# Fitting a nanobody to the loops and acids of THO6

How does a binder grip a surface where acidic side chains sit among prolines and aromatic rings? The acids give up water reluctantly unless offered polar partners, while the rings call for close packing. This is the problem posed by a site on THO complex subunit 6 (THO6) from Arabidopsis thaliana. All structures and outcomes here come from computation, not from experiment.

Target sequence: MYGDATNWNEDEYRESILKEREIETRTVFRTAWAPPARISNPDAFVVASSDGTLAFHSLNSLVSQSASFGYSKGQDVMVAEPERVVRAHEGPAYDVKFYGEDEDALLLSCGDDGRVRGWKWREFAESDVSLHLKENHLKPLLELINPQHKGPWGALSPMPEINAMSVDPQSGSVFTAAGDSCAYCWDVESGKIKMTFKGHSDYLHTVVSRSSASQILTGSEDGTARIWDCKTGKCVKVIGSQDKKSRLRVSSMALDGSESWLVCGQGKNLALWNLPASECVQTIPIPAHVQDVMFDEKQILTVGAEPLLRRFDLNGALLSQIHCAPCSVFSISLHPAGVVAVGGYGGIVDVISQFGSHLCTFRSSSL

Starting nanobody: DVQLVESGGGLVQAGGSLRLSCAASGFTFSRYAMYWGRQAPGKGREWVSGISYSGSYTAYASSVKGRFTISRDNAKNTLYLQMNNLKPEDTALYYCARWLSGTYPFDYWGQGTQVTVSS

The two are predicted to dock like this:
């Protein structure tokens, strides 16, 4: 970044500063560990960013890059070269999921352009191709397109964005949480909508499938979470308040492995529900707005608008608190081996061992 | 409370240009799609253009496509409409609206700003 006086070029210097600012202003919205997820060897994961790209990274490659990385003044975080990068969306990419659990899985992404796109993971993960190819050489195998709506004045909506996805492994259905206040169930093979879940009064942040009950759960800016019957499309329960003064957006949700426990991130709170009892068992205050939650067996992991990964038990006791490199964290991804990837502001990803140590920290370089 | 305040209207000669602005407050502007509508004297309301909340997707009515450009500045909570090659048929009260992406196109709108195109 710093040049000497004999090689100084004003235009090149200005371009380098602009490029650096672009990297630093990006946000990682989602990370996902790739199949096959082996307990002893976490390696491949994908990063979805605000510039609309998906970047494949290898933990082994990141360690190698880190060992050869020469820190310069003003750079606290390595800029890592991905094994592969594609432009998946026009505008931000908000979520990634894997459809399937082996090397034949589909890598799915969704974003601001109202689309779900999918690639064969095996083809996406061929690392030798990505460094020599410009974007768009690997075309998506799958594309699902949100419905565009017409209003009473002849209005034609922008394509509603897709903020989150969930894959139901039992039915093979893909569910989307959309900016038009609806969730949708998709038939991946036909690309057609099988069911529409309509009832929220504001856009959806999150969707979670509950396979054991043939249900999905949605969380909305309207302050509620809703439980839906997948067979009928009917809302069977509304959780939370739509009162403007007490409205707390439901930004994230997760089910435990038994699908009996639900945790909701609502504003600066975690709400823990026992679904068979239909009871909110615990409310855990968080100093910052909650942005993602998940279960690790009987424990709750959470991140938010602060540089911390917090872990709680079902009684609300804080078990650990680990500093994260992003100042605001949007994504938690847990590997079965206990390794956690978090991502957020600045395009920063932080990979944390099962013992709480930082394995690597980097800014994902994309296009 | 949600407020949308339009400005930038006025009298312009045919073939001229205007840039409309819409200042938004009372909600998280960057989380909502926005659009422009218009109403000519004695006529019904008409959709003009829409933009997704990031700005990555835009759509236009056929009558203005190629002449009008919608944009937004999420840091300034402001929506814009650049109107070029204006025609007398574009004379209308122009208003911006917050749009719950496709389902509730008019949950909030402004008072509007008058655009008058003379021949």
């Amino acid at each position: 970044m710093y040049g000497d006086a004999t090689n100084w070029n004003e235009d090149e210097y200005r371009e380098s500063i602009l490029k650096e600012r672009e990297i630093e202003t990006r946000t990682v919205f989602r990370t996902a560990w790739a199949p096959p997820a082996r307990i002893s060897n976490p390696d491949a994961f994908v990063v979805a960013s605000s510039d609309g790209t998906l970047a494949f990274h290898s933990l082994n490659s990141l360690v190698s890059q880190s060992a050869s990385f020469g820190y310069s003044k003003g750079q606290d975080v390595m800029v890592a070269e991905p094994e592969r990068v594609v432009r998946a969306h026009e505008g931000p990419a908000y979520d990634v999921k894997f459809y399937g659990e082996d090397e034949d899985a589909l890598l799915l992404s969704c974003g601001d352009d109202g689309r779900v796109r999918g690639w064969k993971w095996r083809e996406f993960a061929e690392s030798d191709v990505s460094l020599h190819l410009k974007e768009n050489h690997l075309k998506p195998l799958l594309e699902l397109i949100n419905p565009q709506h017409k209003g009473p004045w002849g209005a034609l909506s922008p394509m509603p964005e897709i903020n989150a996805m969930s894959v139901d492994p039992q039915s093979g259905s893909v569910f989307t949480a959309a900016g038009d206040s609806c969730a949708y169930c998709w038939d991946v093979e036909s690309g057609k909508i099988k069911m529409t879940f309509k009832g929220h009064s504001d856009y959806l942040h999150t969707v979670v499938s509950r396979s054991s009950a043939s249900q999905i759960l949605t969380g909305s800016e309207d302050g509620t979470a809703r439980i839906w019957d997948c067979k009928t499309g009917k809302c069977v329960k509304v959780i939370g308040s739509q009162d403007k003064k007490s409205r707390l957006r439901v930004s994230s949700m997760a089910l435990d492995g038994s699908e009996s426990w639900l945790v909701c991130g609502q504003g600066k709170n975690l709400a823990l529900w026992n679904l068979p009892a239909s009871e909110c068992v615990q409310t855990i205050p968080i100093p910052a707005h909650v942005q993602d939650v998940m279960f690790d067996e009987k424990q709750i992991l959470t991140v938010g608008a602060e540089p911390l990964l917090r872990r709680f038990d079902l009684n609300g006791a804080l078990l650990s608190q680990i500093h994260c490199a992003p100042c605001s964290v949007f994504s938690i991804s847990l590997h079965p081996a206990g390794v956690v990837a978090v991502g957020g502001y600045g395009g920063i990803v932080d990979v944390i061992s099962q013992f709480g140590s930082h394995l690597c920290t980097f800014r994902s370089s994309s296009l | 409370d949600v407020q949308l305040v339009e400005s930038g209207g006025g009298l312009v000669q045919a073939g001229g240009s205007l840039r409309l602005s819409c200042a938004a407050s009372g909600f998280t502007f960057s989380r909502y799609a926005m659009y422009w509508g218009r109403q000519a004297p004695g006529k019904g309301r008409e959709w003009v253009s829409g933009i997704s909340y990031s700005g990555s997707y835009t759509a236009y009515a056929s009558s203005v496509k190629g002449r009008f450009t919608i944009s937004r500045d999420n840091a300034k909570n402001t929506l814009y409409l650049q109107m070029n090659n204006l025609k007398p048929e574009d004379t209308a009260l122009y208003y911006c609206a917050r749009w719950l992406s496709g389902t509730y196109p008019f949950d909030y709108w402004g008072q509007g700003t008058q655009v008058t195109v003379s021949s």

Numbering runs sequentially along each chain, without an antibody scheme. At the start, the nanobody's CDR1 loop meets target D202 and Y203, CDR2 reaches target Y94, D112 and E161, and CDR3 and the framework lie against the target stretch from W153 to S157. Each variant mutates the working design, the best nanobody so far.

## CDR2 and its neighbouring loops

What does Y57→V + L100→Y do to the starting design?

Prediction: The variant ranks lower. Y57 in CDR2 hydrogen-bonds to target Q148 and rests on P158, while L100 in CDR3 lies against target D202 and Y203. The variant has no reliable pose, so neither mutation can be singled out.

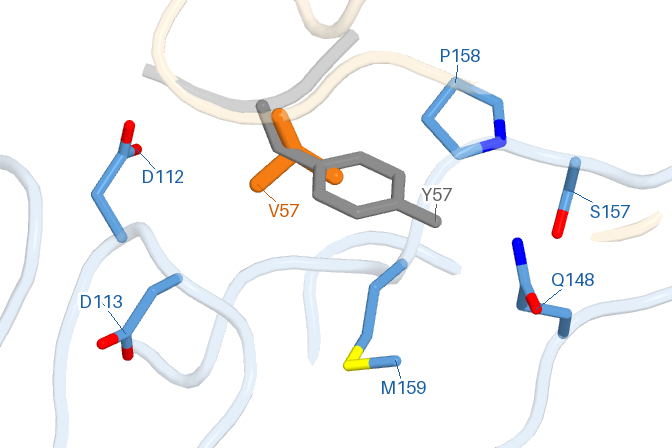
Y57→V near target Q148 and P158, with the old side chain gray, the new one orange and target residues blue. Dashes in these pictures mark polar contacts in a single prediction; a bond that most other predictions lack is treated as absent in the text.

How does R31→S + A33→W + Y57→S fare?

Prediction: Predicted binding is about the same, and the starting design stays. In CDR1, R31 hydrogen-bonds to target Y203 and A33 grazes target P158. The model cannot place the replacements with confidence, so contacts do not explain the tie.

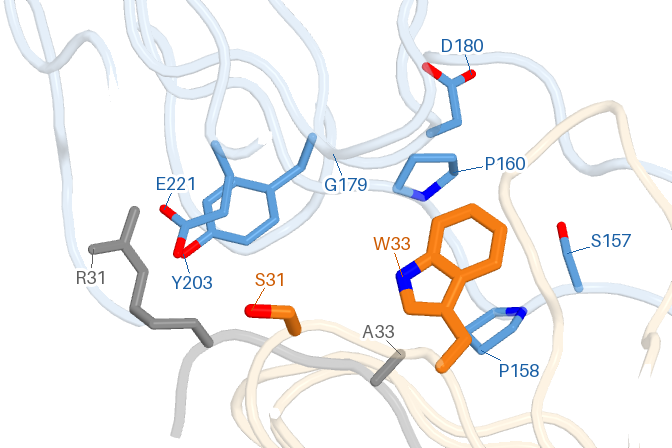
A33→W and R31→S with target P158, D180 and Y203.

What about R31→S + Y53→R + Y57→S?

Prediction: The modelled interaction gets stronger, and this becomes the working design. Like the tyrosine, R53 in CDR2 hydrogen-bonds to target Y94 and lies against Y94 and E161. It adds salt bridges to target D112 and E161 and a hydrogen bond to N163. S31 preserves the contacts with target Y203, while S57 loses the bond to target Q148. A positive charge between acids is the likeliest benefit, though it is not tested alone.

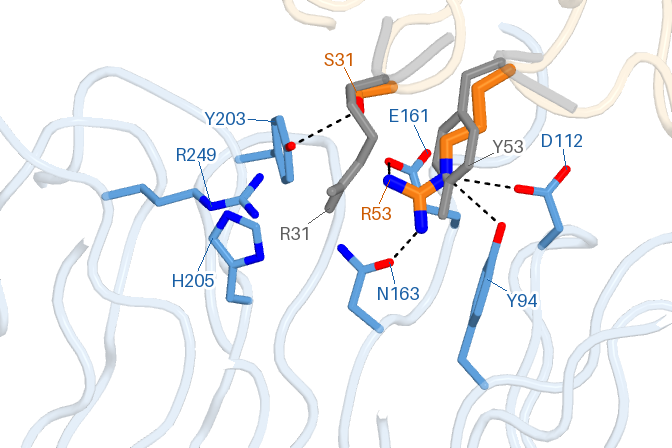
Y53→R and R31→S with target Y94, D112, E161, N163 and Y203.

What happens when R53→Y + S56→R moves the arginine along CDR2?

Prediction: Predicted binding is far weaker. The mutations remove both the salt-bridging R53 and the S56 hydroxyl that bonds to target D112. No dependable pose emerges, but a nearby positive charge appears to be no substitute.

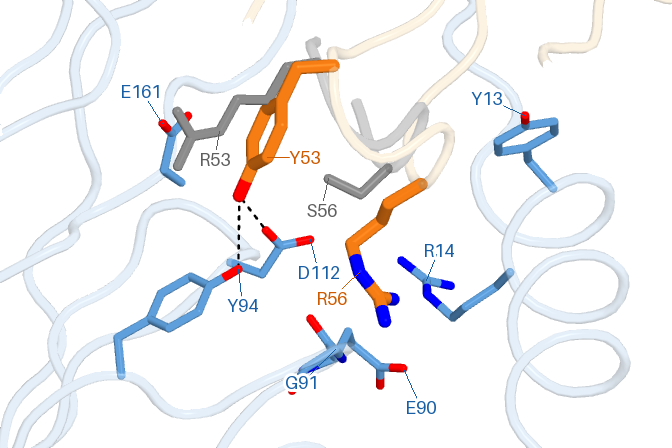
S56→R and R53→Y with target E90, Y94, D112 and E161.

Where does S57→R + P105→E land?

Prediction: It ranks about level and is not kept. S57 only brushes target P158, whereas R57 forms a salt bridge with target E90 but also approaches the target's positive R115. In CDR3, position 105 hardly reaches target P152 either way. The pose shifts and CDR1 loses its hydrogen bonds to target D202 and Y203, so gains and losses may cancel.

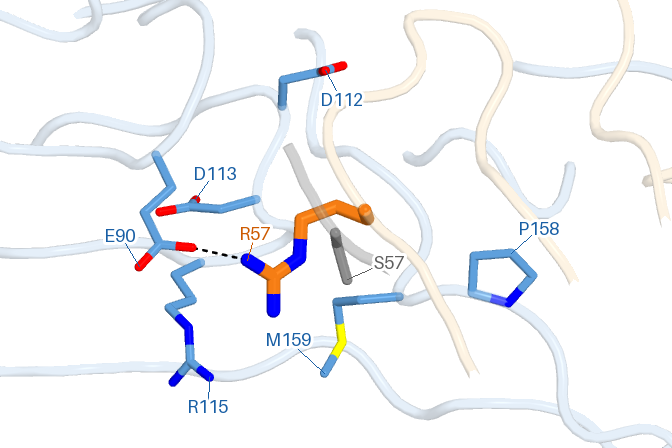
S57→R among target E90, D113 and R115.

What follows from S31→R + A33→G + R53→Y?

Prediction: The modelled interaction gets much weaker, with no trustworthy pose. Both serine and arginine at 31 can bond to target Y203, and A33 has no consistent contact here. Suspicion therefore falls on losing R53, although glycine could also loosen CDR1.

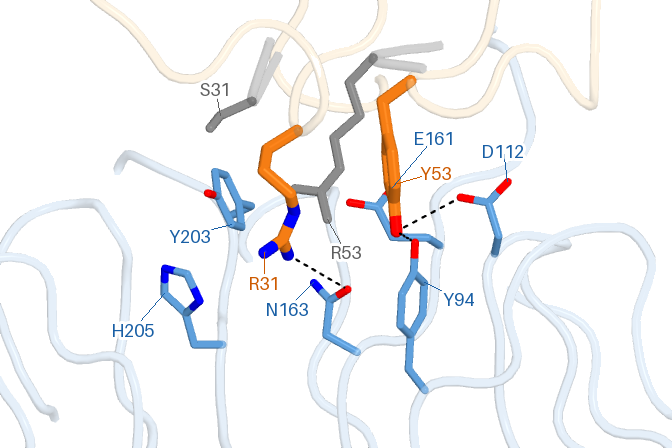
R53→Y and S31→R with target D112, E161 and Y203.

## Facing target H149, D202 and Y203

How does S101→K affect the design?

Prediction: It ranks lower. S101 in CDR3 sits against target H149. Lysine adds length and charge there, but without a reliable pose the cause stays unclear.

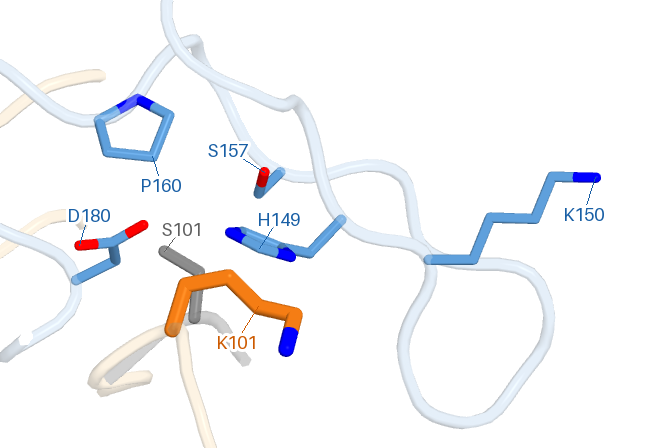
S101→K near target H149, K150 and D180.

And Y32→I + S57→I?

Prediction: Predicted binding is weaker. I32 still touches target Y203 but has no hydroxyl to maintain the tyrosine's bond to D202. I57 settles against target E90 and D113, acids that are poor partners for a hydrocarbon. New hydrogen bonds appear elsewhere, yet R53 loses its salt bridges, which may add to the cost.

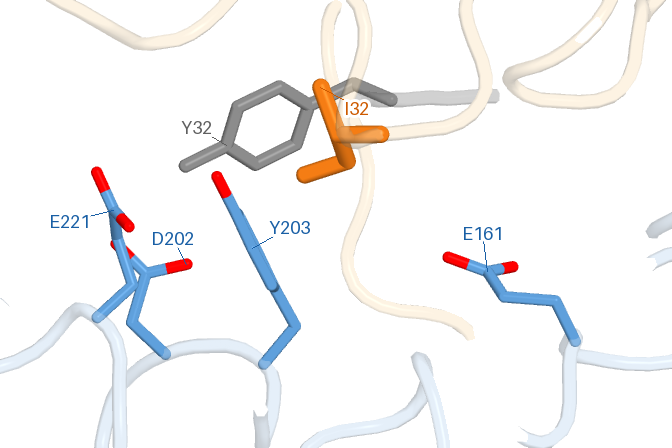
Y32→I beside target D202 and Y203.

## The base of CDR2

What does G50→S change?

Prediction: The variant ranks higher and becomes the working design. Glycine scarcely reaches target P158. Serine rests against that ring and hydrogen-bonds to the backbone of target L156. Nearby, binder S52 also meets P158, and binder S57 bonds to the backbone of target M159. This single mutation earns the credit, probably by filling a small gap with a group that can pair with exposed backbone.

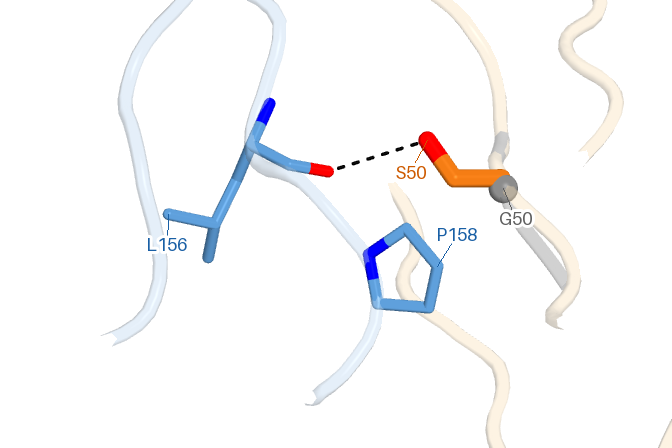
G50→S beside target L156 and P158.

How does S31→R + S50→G + R53→Y compare?

Prediction: It ranks far lower. R31 keeps the contacts with target Y203, but G50 loses the bond to target L156. Y53 hydrogen-bonds to target Y94 and D112, yet cannot replace the salt bridge to E161. Neutral hydrogen bonds seem not to make up for these combined losses.

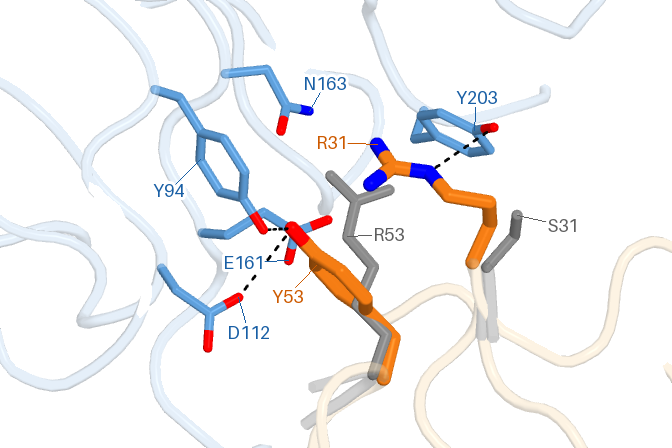
R53→Y and S31→R with target Y94, D112, E161 and Y203.

What comes of S50→G + R53→Y + A59→Y?

Prediction: Predicted binding is much weaker. The S50 hydroxyl and R53 charge again go together, while a ring replaces A59, which only skims target L156 and S157. The pose is too uncertain to say what Y59 does.

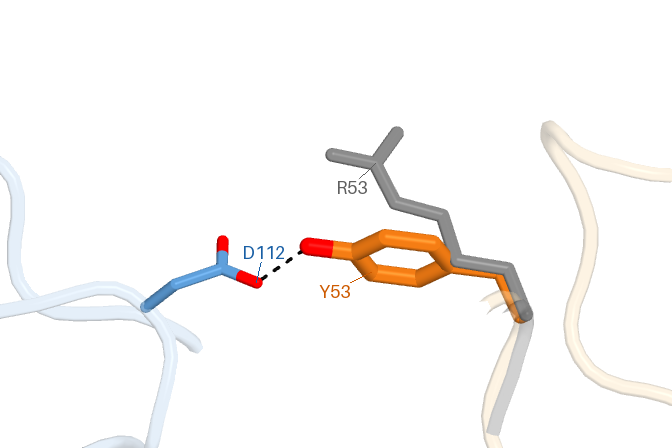
R53→Y near target D112, with the old binder laid onto the new pose.

## CDR3 and CDR2 together

What is the effect of A59→Y + S62→D + S101→K?

Prediction: Predicted binding is stronger, and all three mutations enter the working design. Y59 reaches target P158, and aromatic rings generally pair well with proline. Framework position 62 has no stable contact before or after. K101 retains the serine's contacts with target H149 and D180 but lies near the target's like-charged K198. Since S101→K alone ranks lower in an earlier design, Y59 is a plausible source of the gain, though nothing isolates it.

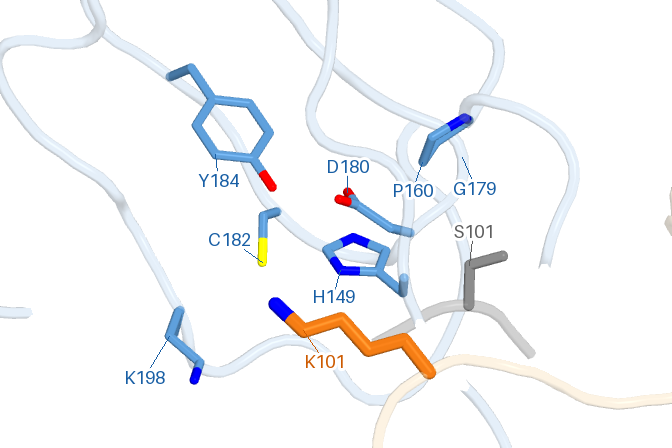
S101→K with target H149, D180 and K198.

How does S54→R + K101→R turn out?

Prediction: The modelled interaction gets weaker. R54 trades the serine's hydrogen bond to target D112 for a salt bridge, and R101 forms salt bridges with target D202 and E221 and bonds to Y203. Meanwhile, binder S31 and Y32 lose their hydrogen bonds to that same patch. The new charge pairs may come at the price of displacing CDR1.

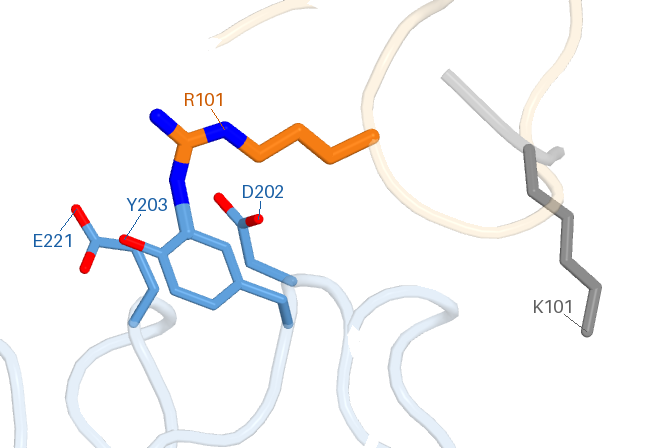
K101→R with target D202, Y203 and E221, the old binder laid onto the new pose.

What do R53→M + L100→H do together?

Prediction: The variant ranks far lower. M53 lies against target Y94, D112 and E161 without arginine's salt bridges or hydrogen bonds, which suggests that merely filling this space is not enough. H100 also gives up the leucine's contact with target D202, and CDR1 loses hydrogen bonds, so the cost may be shared.

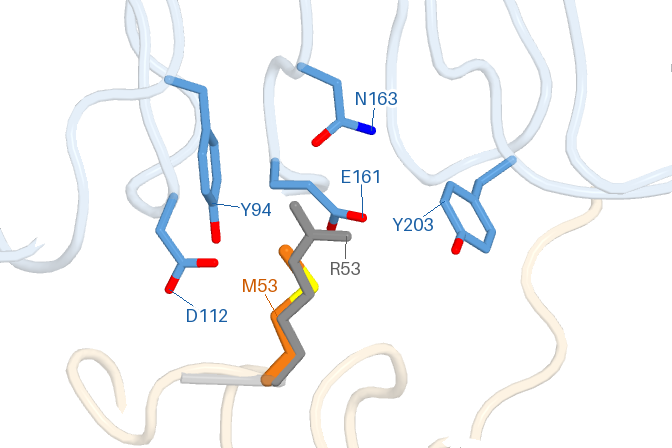
R53→M among target Y94, D112, E161 and N163.

What about K101→R alone?

Prediction: Predicted binding is essentially unchanged, so lysine stays. R101 keeps the contact with target H149, forms a salt bridge with E161 and bonds to the target backbone at P158, M159 and G179. Some packing is lost elsewhere, perhaps offsetting these gains. The tie hints that R54, alone or in combination, accounts for the drop with S54→R + K101→R.

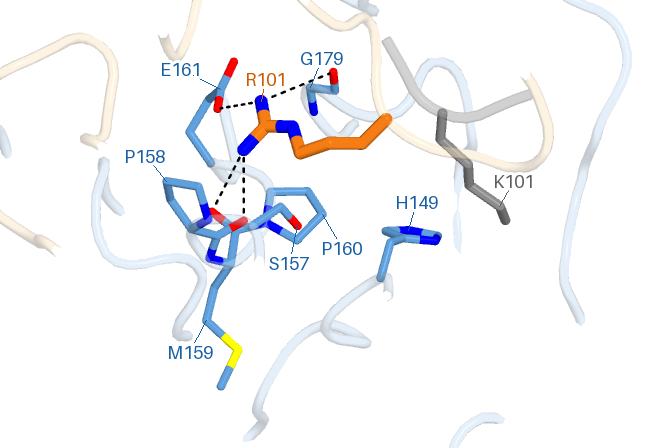
K101→R with target H149, P158, M159, E161 and G179.

## The whole interface

The best design carries R31→S + G50→S + Y53→R + Y57→S + A59→Y + S62→D + S101→K. It ranks far higher than the start, and its interface is predicted with moderate confidence.

Final sequence: DVQLVESGGGLVQAGGSLRLSCAASGFTFSSYAMYWGRQAPGKGREWVSSISRSGSSTYYADSVKGRFTISRDNAKNTLYLQMNNLKPEDTALYYCARWLKGTYPFDYWGQGTQVTVSS

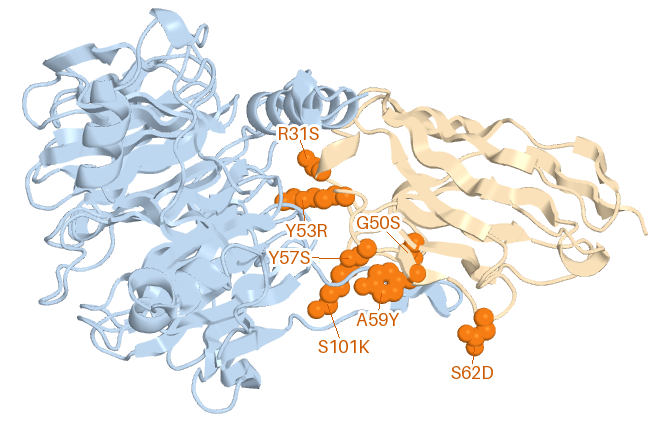
The final complex, with the target pale blue, the binder pale orange and side chains that differ from the start as orange spheres.

The predictions favor arginine at binder position 53, between target D112 and E161. Every variant that removes it ranks far lower, although each carries other mutations too. They also favor small hydroxyl side chains nearby: S50 for the backbone of target L156, and S54 and S56 for target D112.

In CDR1, the favored design uses S31 and Y32 to hydrogen-bond to target Y203 and D202. Binder aromatics Y35, W47, W99, Y104 and F106 cover the target stretch from H149 to P158, though none is mutated here, and tyrosine at 59 probably extends that packing. Position 101 accepts lysine or arginine about equally in the final design, with no clear evidence that it needs a charge.

The predictions argue against a neutral residue at 53, glycine at 50, and mutations that cost CDR1 its hydrogen bonds. They also discourage adding arginine simply because the site is acidic, since no variant with it at 54, 56, 57 or 101 ranks higher. A new salt bridge appears to help only when the surrounding contacts largely survive.